The target is a helix-turn-helix transcriptional regulator from Paenibacillaceae, or possibly one domain of it. The binder is an antibody Fv, numbered sequentially along each chain. All structures and binding outcomes described here are computed predictions, and none comes from an experiment.

Target sequence: MEKVNIETNFERLAEKHRLTQREKEILSYWMRDYDYKHIGILLGISHHTVKVHISRINLKLQVNSKASLILKLISA

Starting design: VH: EVQLVESGGGLVQPGGSLRLSCATSGYISIFSFFHWMRQAPGKGLEWVAGINLLTLSTSHNQRFMDRFTISVDKSTSTAYMQMNSLRAEDTAVYYCARDNAGLFSKRPFALAVWGQGTLVTVSS VL: DIQMTQSPSSLSASVGDRVTITCRASQDVSKFVNWYQQKPGKAPKLLIYYTDNLESGVPSRFSGSGSGTDYTLTISSLQPEDFATYYCQQLYSTLLTFGQGTKVEIK

Here is the predicted structure of the unmutated complex.
């Protein structure tokens, strides 16, 4: 599996599902295995707010776990 | 092989400007960050600025009082640093670097790929 | 701003010695610390990321440990090619900072 394919699919899914710039930013950190507390520190927002964004990203992408997200990126 | 090549260094008078370039010779991930560091002769490493390639968000070391700004041209995979109002204390080797992040590692901001540096000398 | 303070600033050791370099952060950085090696005239090289993960191609004599504010780079059996300056770096905040460096000299 090539990392280039995953990156192309990330951009395609973000465009297709109309992720905001903030959602793309959070998703990119989430995919890099940052936890929601650290993402909050990096973006200057509360970790609760990060959890809300991740939930909304999951809803937009129709997934419910990081594993499901990865599978969607692989198969897109 | 991914390589980073800095260019644009040289001799400049105090108050002058330079634009540094950091070009990649290979593919770079959309998840990568570019960073500029500097190292004055005989001194340690100092972070100057960074840019997120996915979102183009930037961060800057405020010690330079906004005299240095970072940007990227995605079409050429080249990062830039505009340096204005240069002072003698800005004399240093300037390095660009990027992470080599993967999907399941805590590698972001782990600067795995460095250029060889470009010398900036600010002197009367 | 998160300051990173390395100690010692320099050291001399013999081939085969165990060398320990410490780095103290001004606040808890939750293991977000990297270590770099820089040889004279060369760009820095990543050794260890996220406290204790060895970068690919780095000899196993290098190791890292720590938590909270206190972090350590260890070279278990110093080799002649390990003459270099070593830097810690925090990546906990959006403003990256490096330690001031530790110069390792080999007798």

The site is mostly helical, combining hydrophobic residues (Ile6, Phe10, Met31, Ile70) with charged ones (Glu7, Glu25, Arg32). The heavy chain initially covers these, while the light chain meets Tyr34, His38 and Ile41. Throughout, binder residues are marked heavy or light, and unmarked residues belong to the target.

## Mutant 1

Predicted binding falls sharply after heavy F31L and light F32L. Heavy Phe31 lies against Glu7, Phe10 and Ser28, and light Phe32 against Tyr34 and His38. With leucines in their place, no reliable pose emerges. The lost aromatic surface may be responsible, at either position or both.

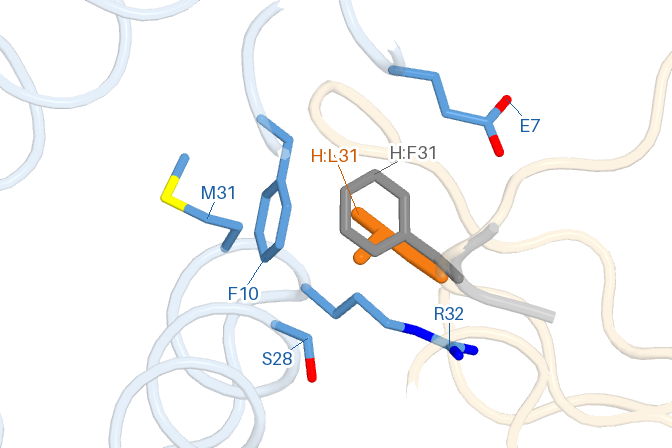
Heavy F31L near Glu7, Phe10 and Arg32, with the old side chain gray, the new one orange and target residues blue. In every panel, a dashed line is a polar contact in that particular model; the discussion ignores those that don't recur across predictions.

## Mutant 2

The Fv carrying heavy N52G is predicted to outperform the starting design. Heavy Asn52, in CDR-H2, only grazes Glu25, and glycine makes no lasting contact. Heavy Tyr27 also loses its packing on Val4, so the contacts do not explain the gain. This mutant becomes the working design.

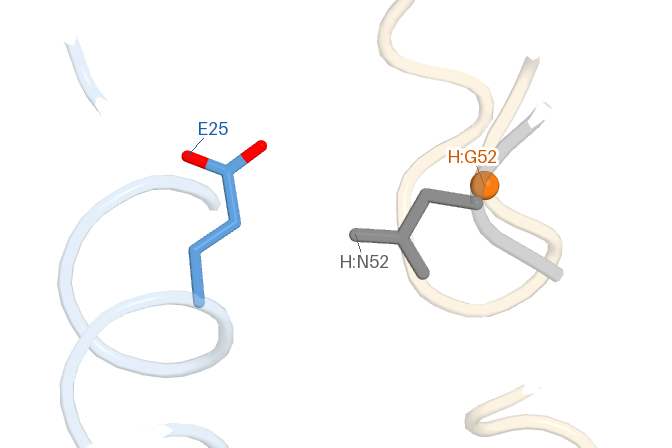
Heavy N52G beside Glu25.

## Mutant 3

With heavy F31L and T55K, the working design is expected to remain much the better binder. Heavy Thr55 packs against Gln21 and hydrogen-bonds to Glu25. Lysine might in principle pair with that acid, but the mutant cannot be placed with confidence. The removal of the heavy Phe31 ring, shared with mutant 1, is a plausible cause.

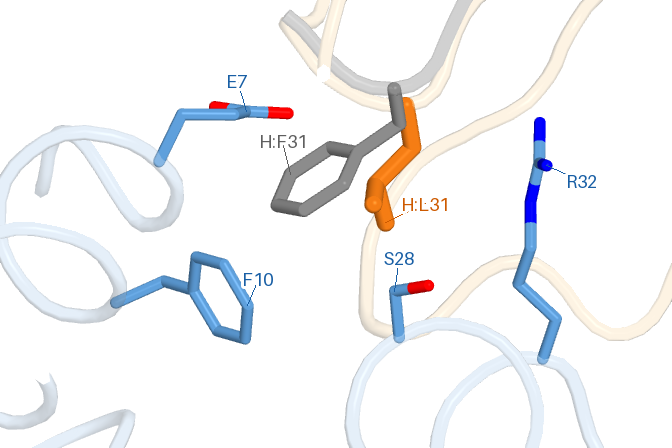
Heavy F31L near Glu7, Phe10, Ser28 and Arg32.

## Mutant 4

Modelled binding is greatly reduced after heavy S29L, T55M, L103E and F109L, and no dependable pose is found. The side chains that hydrogen-bond to Glu7 (heavy Ser29) and Glu25 (heavy Thr55) are replaced, as is the heavy Phe109 ring against Tyr29. Heavy Leu103 sits among Ile6, Phe10, Ser28 and Met31, a largely nonpolar setting where glutamate would probably be costly to bury.

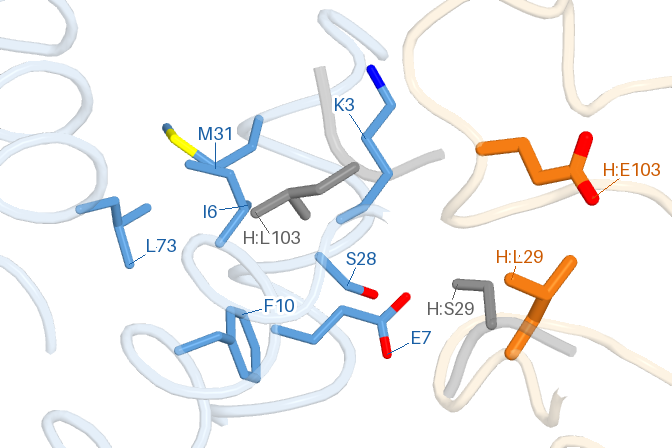
Heavy L103E and S29L, overlaid on the working design's pose, near Ile6, Glu7, Phe10 and Met31.

## Mutant 5

The design bearing heavy Y27F roughly matches the working design in predicted binding. Without the hydroxyl, this CDR-H1 residue loses its hydrogen bond to Glu7 and merely brushes Val4 and Glu7. That bond therefore appears dispensable. The substitution is not kept.

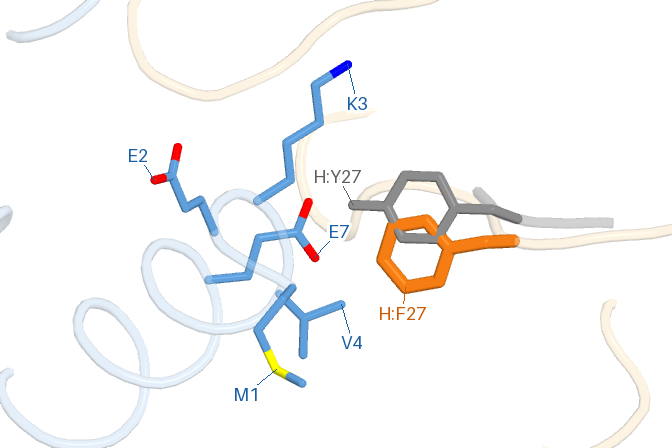
Heavy Y27F near Val4 and Glu7.

## Mutant 6

If heavy S29N, I30T, F104S and F109L are introduced, predicted binding falls far below that of the working design. Heavy Phe104 packs against Ile6, Met31, Ile70 and Ile74, a hydrophobic patch that serine is too small and polar to cover. The other substitutions alter residues touching Glu7, Glu11 and Tyr29, so the absence of a credible pose cannot be traced to one position.

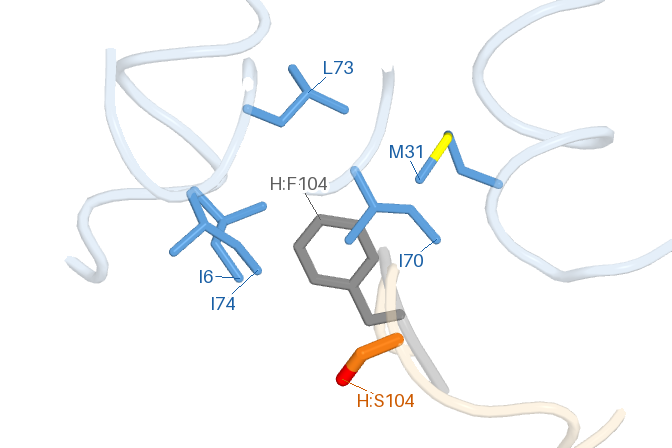
Heavy F104S near Ile6, Met31, Ile70 and Ile74.

## Mutant 7

Computed binding is reduced after heavy S57I. Serine scarcely reaches Glu25, whereas isoleucine packs against it, perhaps shielding the carboxylate from water without offering a hydrogen bond. Heavy Tyr27 regains Val4, but heavy Leu103 loses Ser28 and heavy Phe104 loses Ile74.

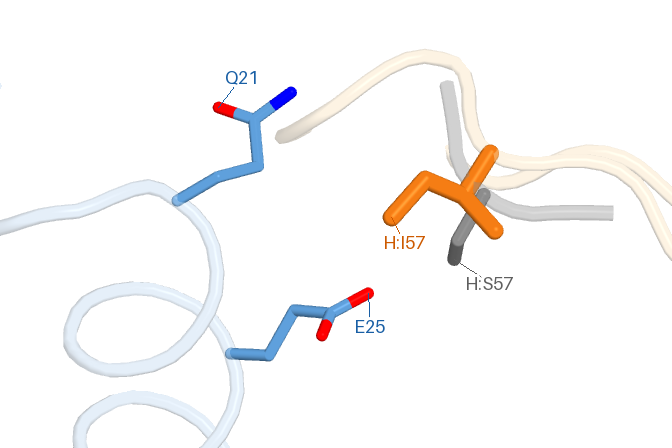
Heavy S57I near Gln21 and Glu25.

## Mutant 8

The Fv with heavy Y27F, S57E and F104L and light Y92F is predicted to underperform the working design. Heavy Glu57 brings a like charge close to Glu25, and heavy Leu104 abandons the hydrophobic patch apart from a slight touch on Ile6. Both are likelier causes than heavy Y27F, which is neutral alone, or light Y92F, which preserves the packing on His38 and Ile41 and the backbone hydrogen bond to His38.

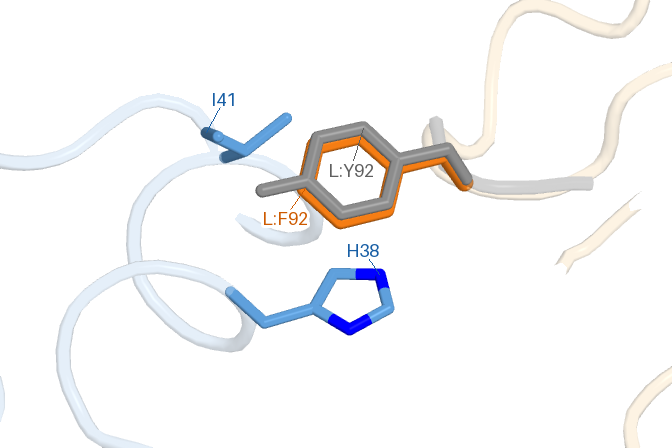
Light Y92F beside His38 and Ile41.

## Mutant 9

Given heavy L54Y, the working design is expected to stay the better binder. Tyrosine keeps the leucine's contacts with Phe10 and Lys24 and adds Glu11. However, heavy Thr55 loses its hydrogen bond to Glu25, and heavy Leu103 and Phe104 lose Ser28 and Ile74, respectively. The larger ring may disturb how the other residues are seated.

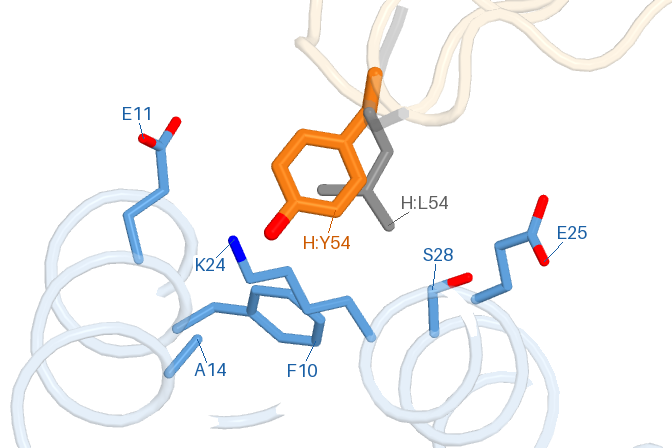
Heavy L54Y near Phe10, Glu11 and Lys24.

## Mutant 10

Predicted binding improves after heavy P108M and light T94P. Heavy Pro108, in CDR-H3, hardly meets Tyr34, whereas the long, flexible methionine packs against Tyr29, Arg32, Tyr34 and Leu42. Light Pro94 contacts Leu42 as the threonine does, and heavy Ile30 loses a backbone hydrogen bond to Glu7. The added packing is a plausible explanation, though neither substitution is tested alone. Both enter the working design.

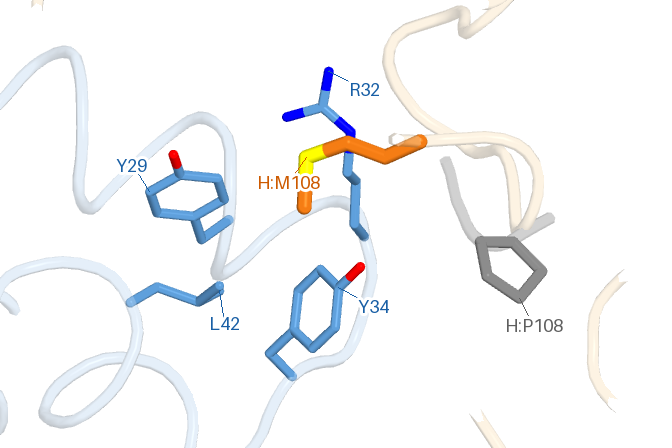
Heavy P108M near Tyr29, Arg32, Tyr34 and Leu42, with the previous binder overlaid on the new pose.

## Mutant 11

The design carrying heavy I30M and T55V is predicted to bind about as well as the working design. Heavy Met30 adds packing on Phe10 and restores the backbone hydrogen bond to Glu7. Heavy Val55, similar in shape to threonine, still lies against Gln21 and Glu25 but cannot hydrogen-bond through its side chain. The pair is not retained.

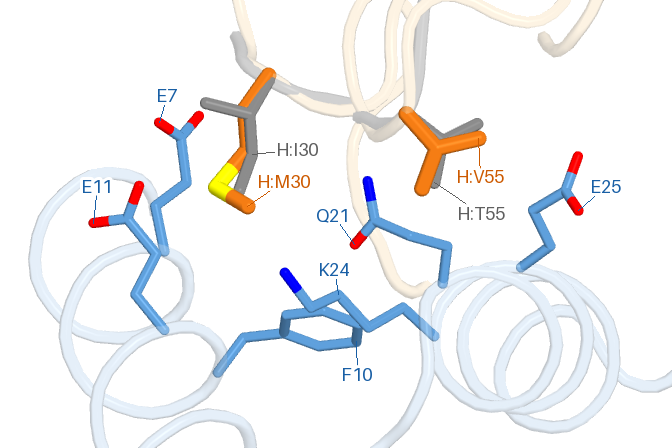
Heavy T55V and I30M near Glu7, Phe10, Gln21 and Glu25.

## Mutant 12

With heavy I28T, G52N and T55V and light L91V, the mutant is expected to surpass the working design. Heavy position 28 and light position 91 have no stable target contact before or after. The restored heavy Asn52 grazes Glu25 and Tyr29, and heavy Val55 again gives up the bond to Glu25.

The gains appear in CDR-H3, where the backbone of heavy Gly102 hydrogen-bonds to Arg32, that of heavy Phe104 to the Met31 backbone, and heavy Lys106 to the Asp33 backbone. This suggests an indirect effect on loop placement that cannot be assigned to one substitution. All four are carried forward.

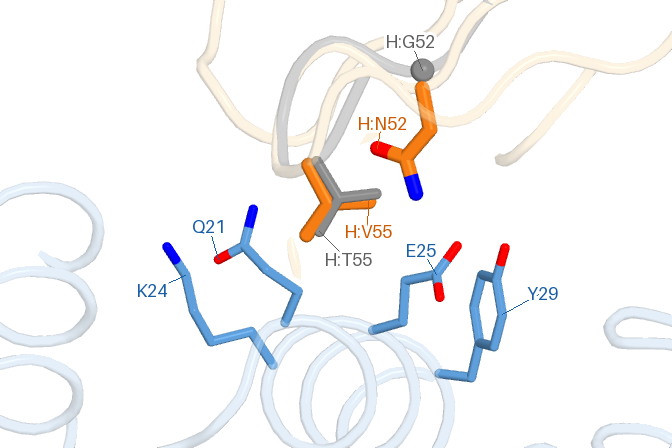
Heavy T55V and G52N near Gln21, Glu25 and Tyr29.

## Mutant 13

Modelled binding declines after heavy Y27F, F31W, F33P and K106L. Heavy Trp31 reaches more of the target than phenylalanine and hydrogen-bonds to Glu7, and heavy Ser105 gains bonds to Arg32 and Tyr34. Against this, heavy Phe27 loses Glu7, heavy Pro33 loses Tyr29, and heavy Leu106 cannot replace the lysine's bonds to the backbone of Arg32 and Asp33. Heavy Phe104 also leaves Met31, so the losses in CDR-H3 may outweigh the gains.

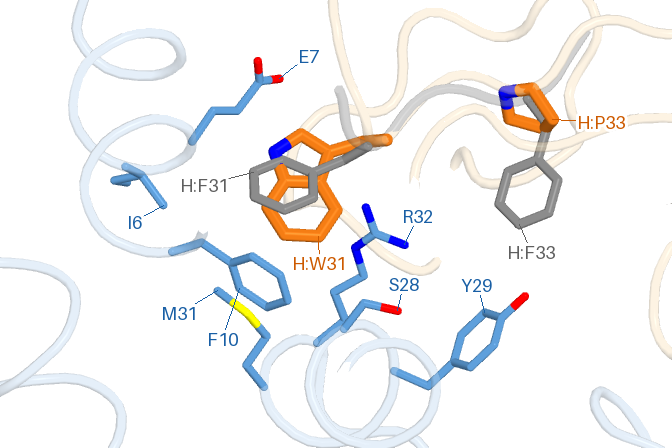
Heavy F31W and F33P near Glu7, Phe10, Tyr29 and Arg32.

## Mutant 14

The Fv bearing heavy I30M alone roughly equals the working design in computed binding. Methionine keeps the packing on Glu7 and Glu11, again adding Phe10 and a backbone bond to Glu7, to no evident benefit. Read with mutant 11, this suggests that heavy T55V is also close to neutral. Heavy Ile30 stays.

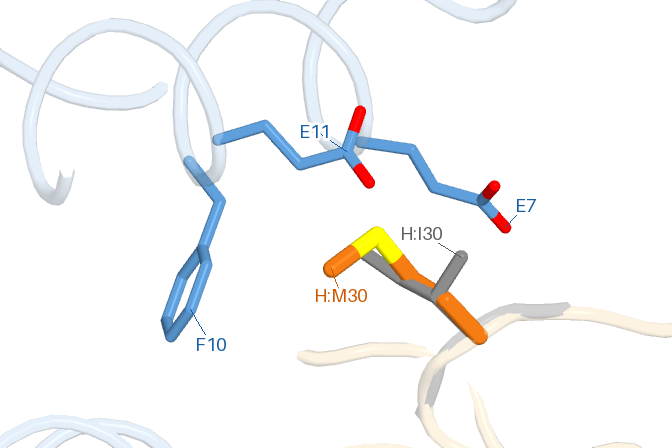
Heavy I30M near Glu7, Phe10 and Glu11.

## Mutant 15

If heavy Y27N and K106Y and light F32W and Y92N are introduced, the working design is predicted to remain the stronger binder. Both new light-chain side chains hydrogen-bond to His38, but light Asn92 gives up the tyrosine's packing on His38 and Ile41. Heavy Asn27 and Tyr106 make no lasting contact. Heavy Phe31 packs more widely yet loses its backbone bond to Arg32. The new polar contacts apparently do not make up for these losses.

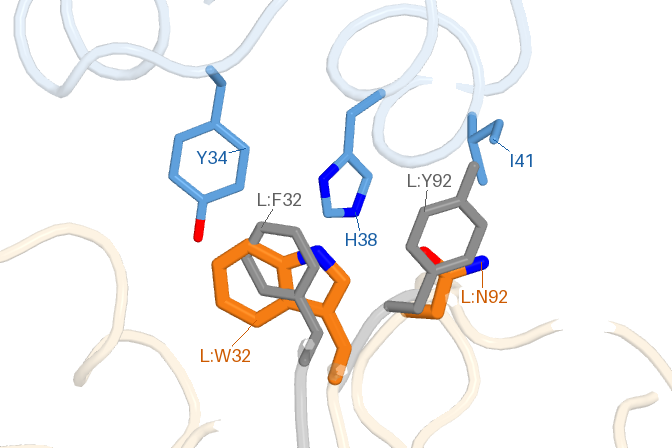
Light Y92N and F32W near Tyr34, His38 and Ile41.

## Mutant 16

Predicted binding is essentially unchanged after heavy M108Q. Glutamine, of similar length, still packs against Tyr29 and Arg32, and trades the Tyr34 contact for a hydrogen bond to Arg32. Heavy Phe104 and Lys106 lose their bonds to the Met31 and Asp33 backbone, so those seem not to be essential. Reach may matter more than hydrophobicity here. The methionine is kept.

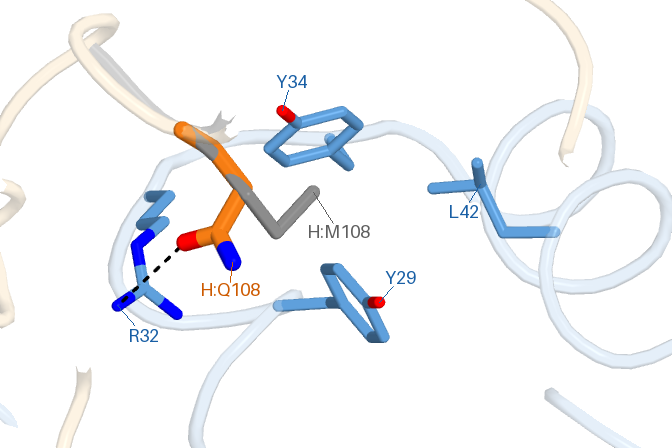
Heavy M108Q near Tyr29, Arg32 and Tyr34.

## Mutant 17

The design carrying heavy I30T, F31I, G102A and L103R is predicted to fall far short of the working design. Heavy Arg103 loses the leucine's contacts with Ile6, Ser28 and Met31, which suggests, as with glutamate, that charge is unsuited here. Heavy Ile31 shifts from Glu7 and Phe10 toward Ile6, Met31 and Arg32, heavy Thr30 only skims Glu7, and heavy Ala102 lacks the glycine's bond to Arg32. The CDR-H2 contacts also rearrange, pointing to a broadly displaced interface.

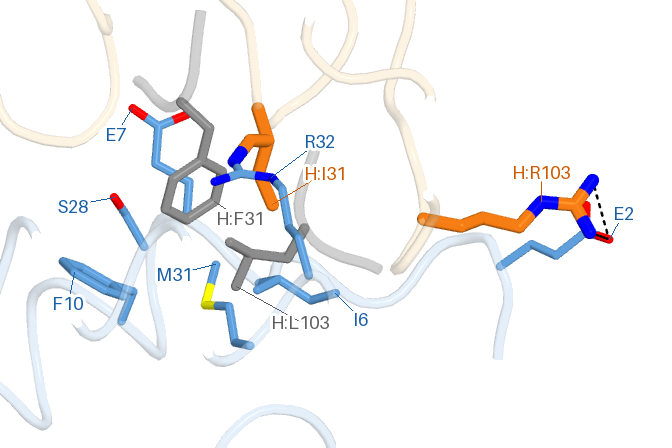
Heavy F31I and L103R near Ile6, Phe10, Met31 and Arg32.

## Mutant 18

With heavy F31L, A101P, F104L and K106F, the mutant is expected to bind less well than the working design. Heavy Pro101, like the alanine, barely reaches Arg32. Heavy Leu31 keeps the backbone bond to Arg32 but exchanges Glu7 and Phe10 for Met31, while heavy Leu104 and Phe106 hold no stable contact. Leucine again seems a poor replacement for either phenylalanine.

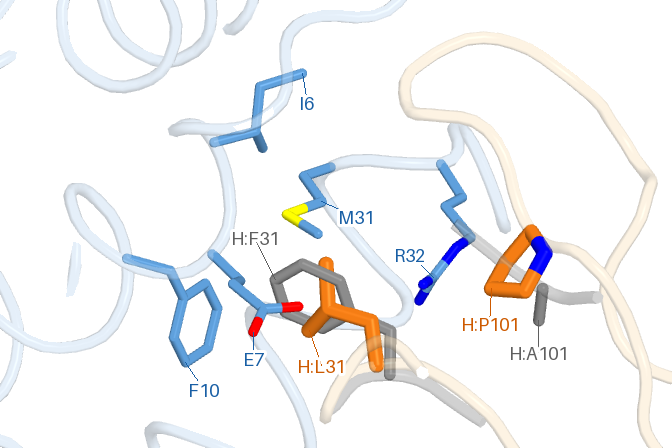
Heavy F31L and A101P near Phe10, Met31 and Arg32.

## The resulting design

Mutant 12 is the best overall, with a confidently modelled interface and predicted binding far better than at the start. It carries heavy I28T, T55V and P108M and light L91V and T94P, with heavy position 52 back to asparagine.

Final design: VH: EVQLVESGGGLVQPGGSLRLSCATSGYTSIFSFFHWMRQAPGKGLEWVAGINLLVLSTSHNQRFMDRFTISVDKSTSTAYMQMNSLRAEDTAVYYCARDNAGLFSKRMFALAVWGQGTLVTVSS VL: DIQMTQSPSSLSASVGDRVTITCRASQDVSKFVNWYQQKPGKAPKLLIYYTDNLESGVPSRFSGSGSGTDYTLTISSLQPEDFATYYCQQVYSPLLTFGQGTKVEIK

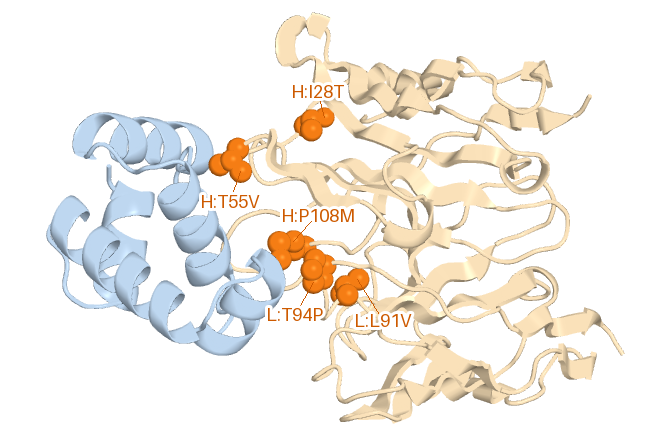
The final complex, with the target pale blue, the binder pale orange and side chains that differ from the start as orange spheres.

The predictions favor a hydrophobic core of heavy Phe31 against Glu7 and Phe10, heavy Leu103 against Ile6 and Met31, and heavy Phe104 against Ile6, Met31 and Ile70. Around it, they favor heavy Lys106 bonding to the backbone of Arg32 and Asp33, and the aromatic light Phe32 and Tyr92 flanking His38. Every mutant altering these residues is predicted to bind worse, although each carries several substitutions.

Heavy position 108 appears to suit a long side chain, methionine or glutamine, that reaches Tyr29 and Arg32. Heavy position 54 prefers leucine to tyrosine, and heavy position 57 a small polar residue such as serine, which hydrogen-bonds to Glu25 in the final model. Heavy positions 27, 30 and 55 tolerate conservative changes. The predictions argue against charge at heavy position 103, smaller side chains at heavy positions 31 and 104, and an acidic or bulky nonpolar residue at heavy position 57.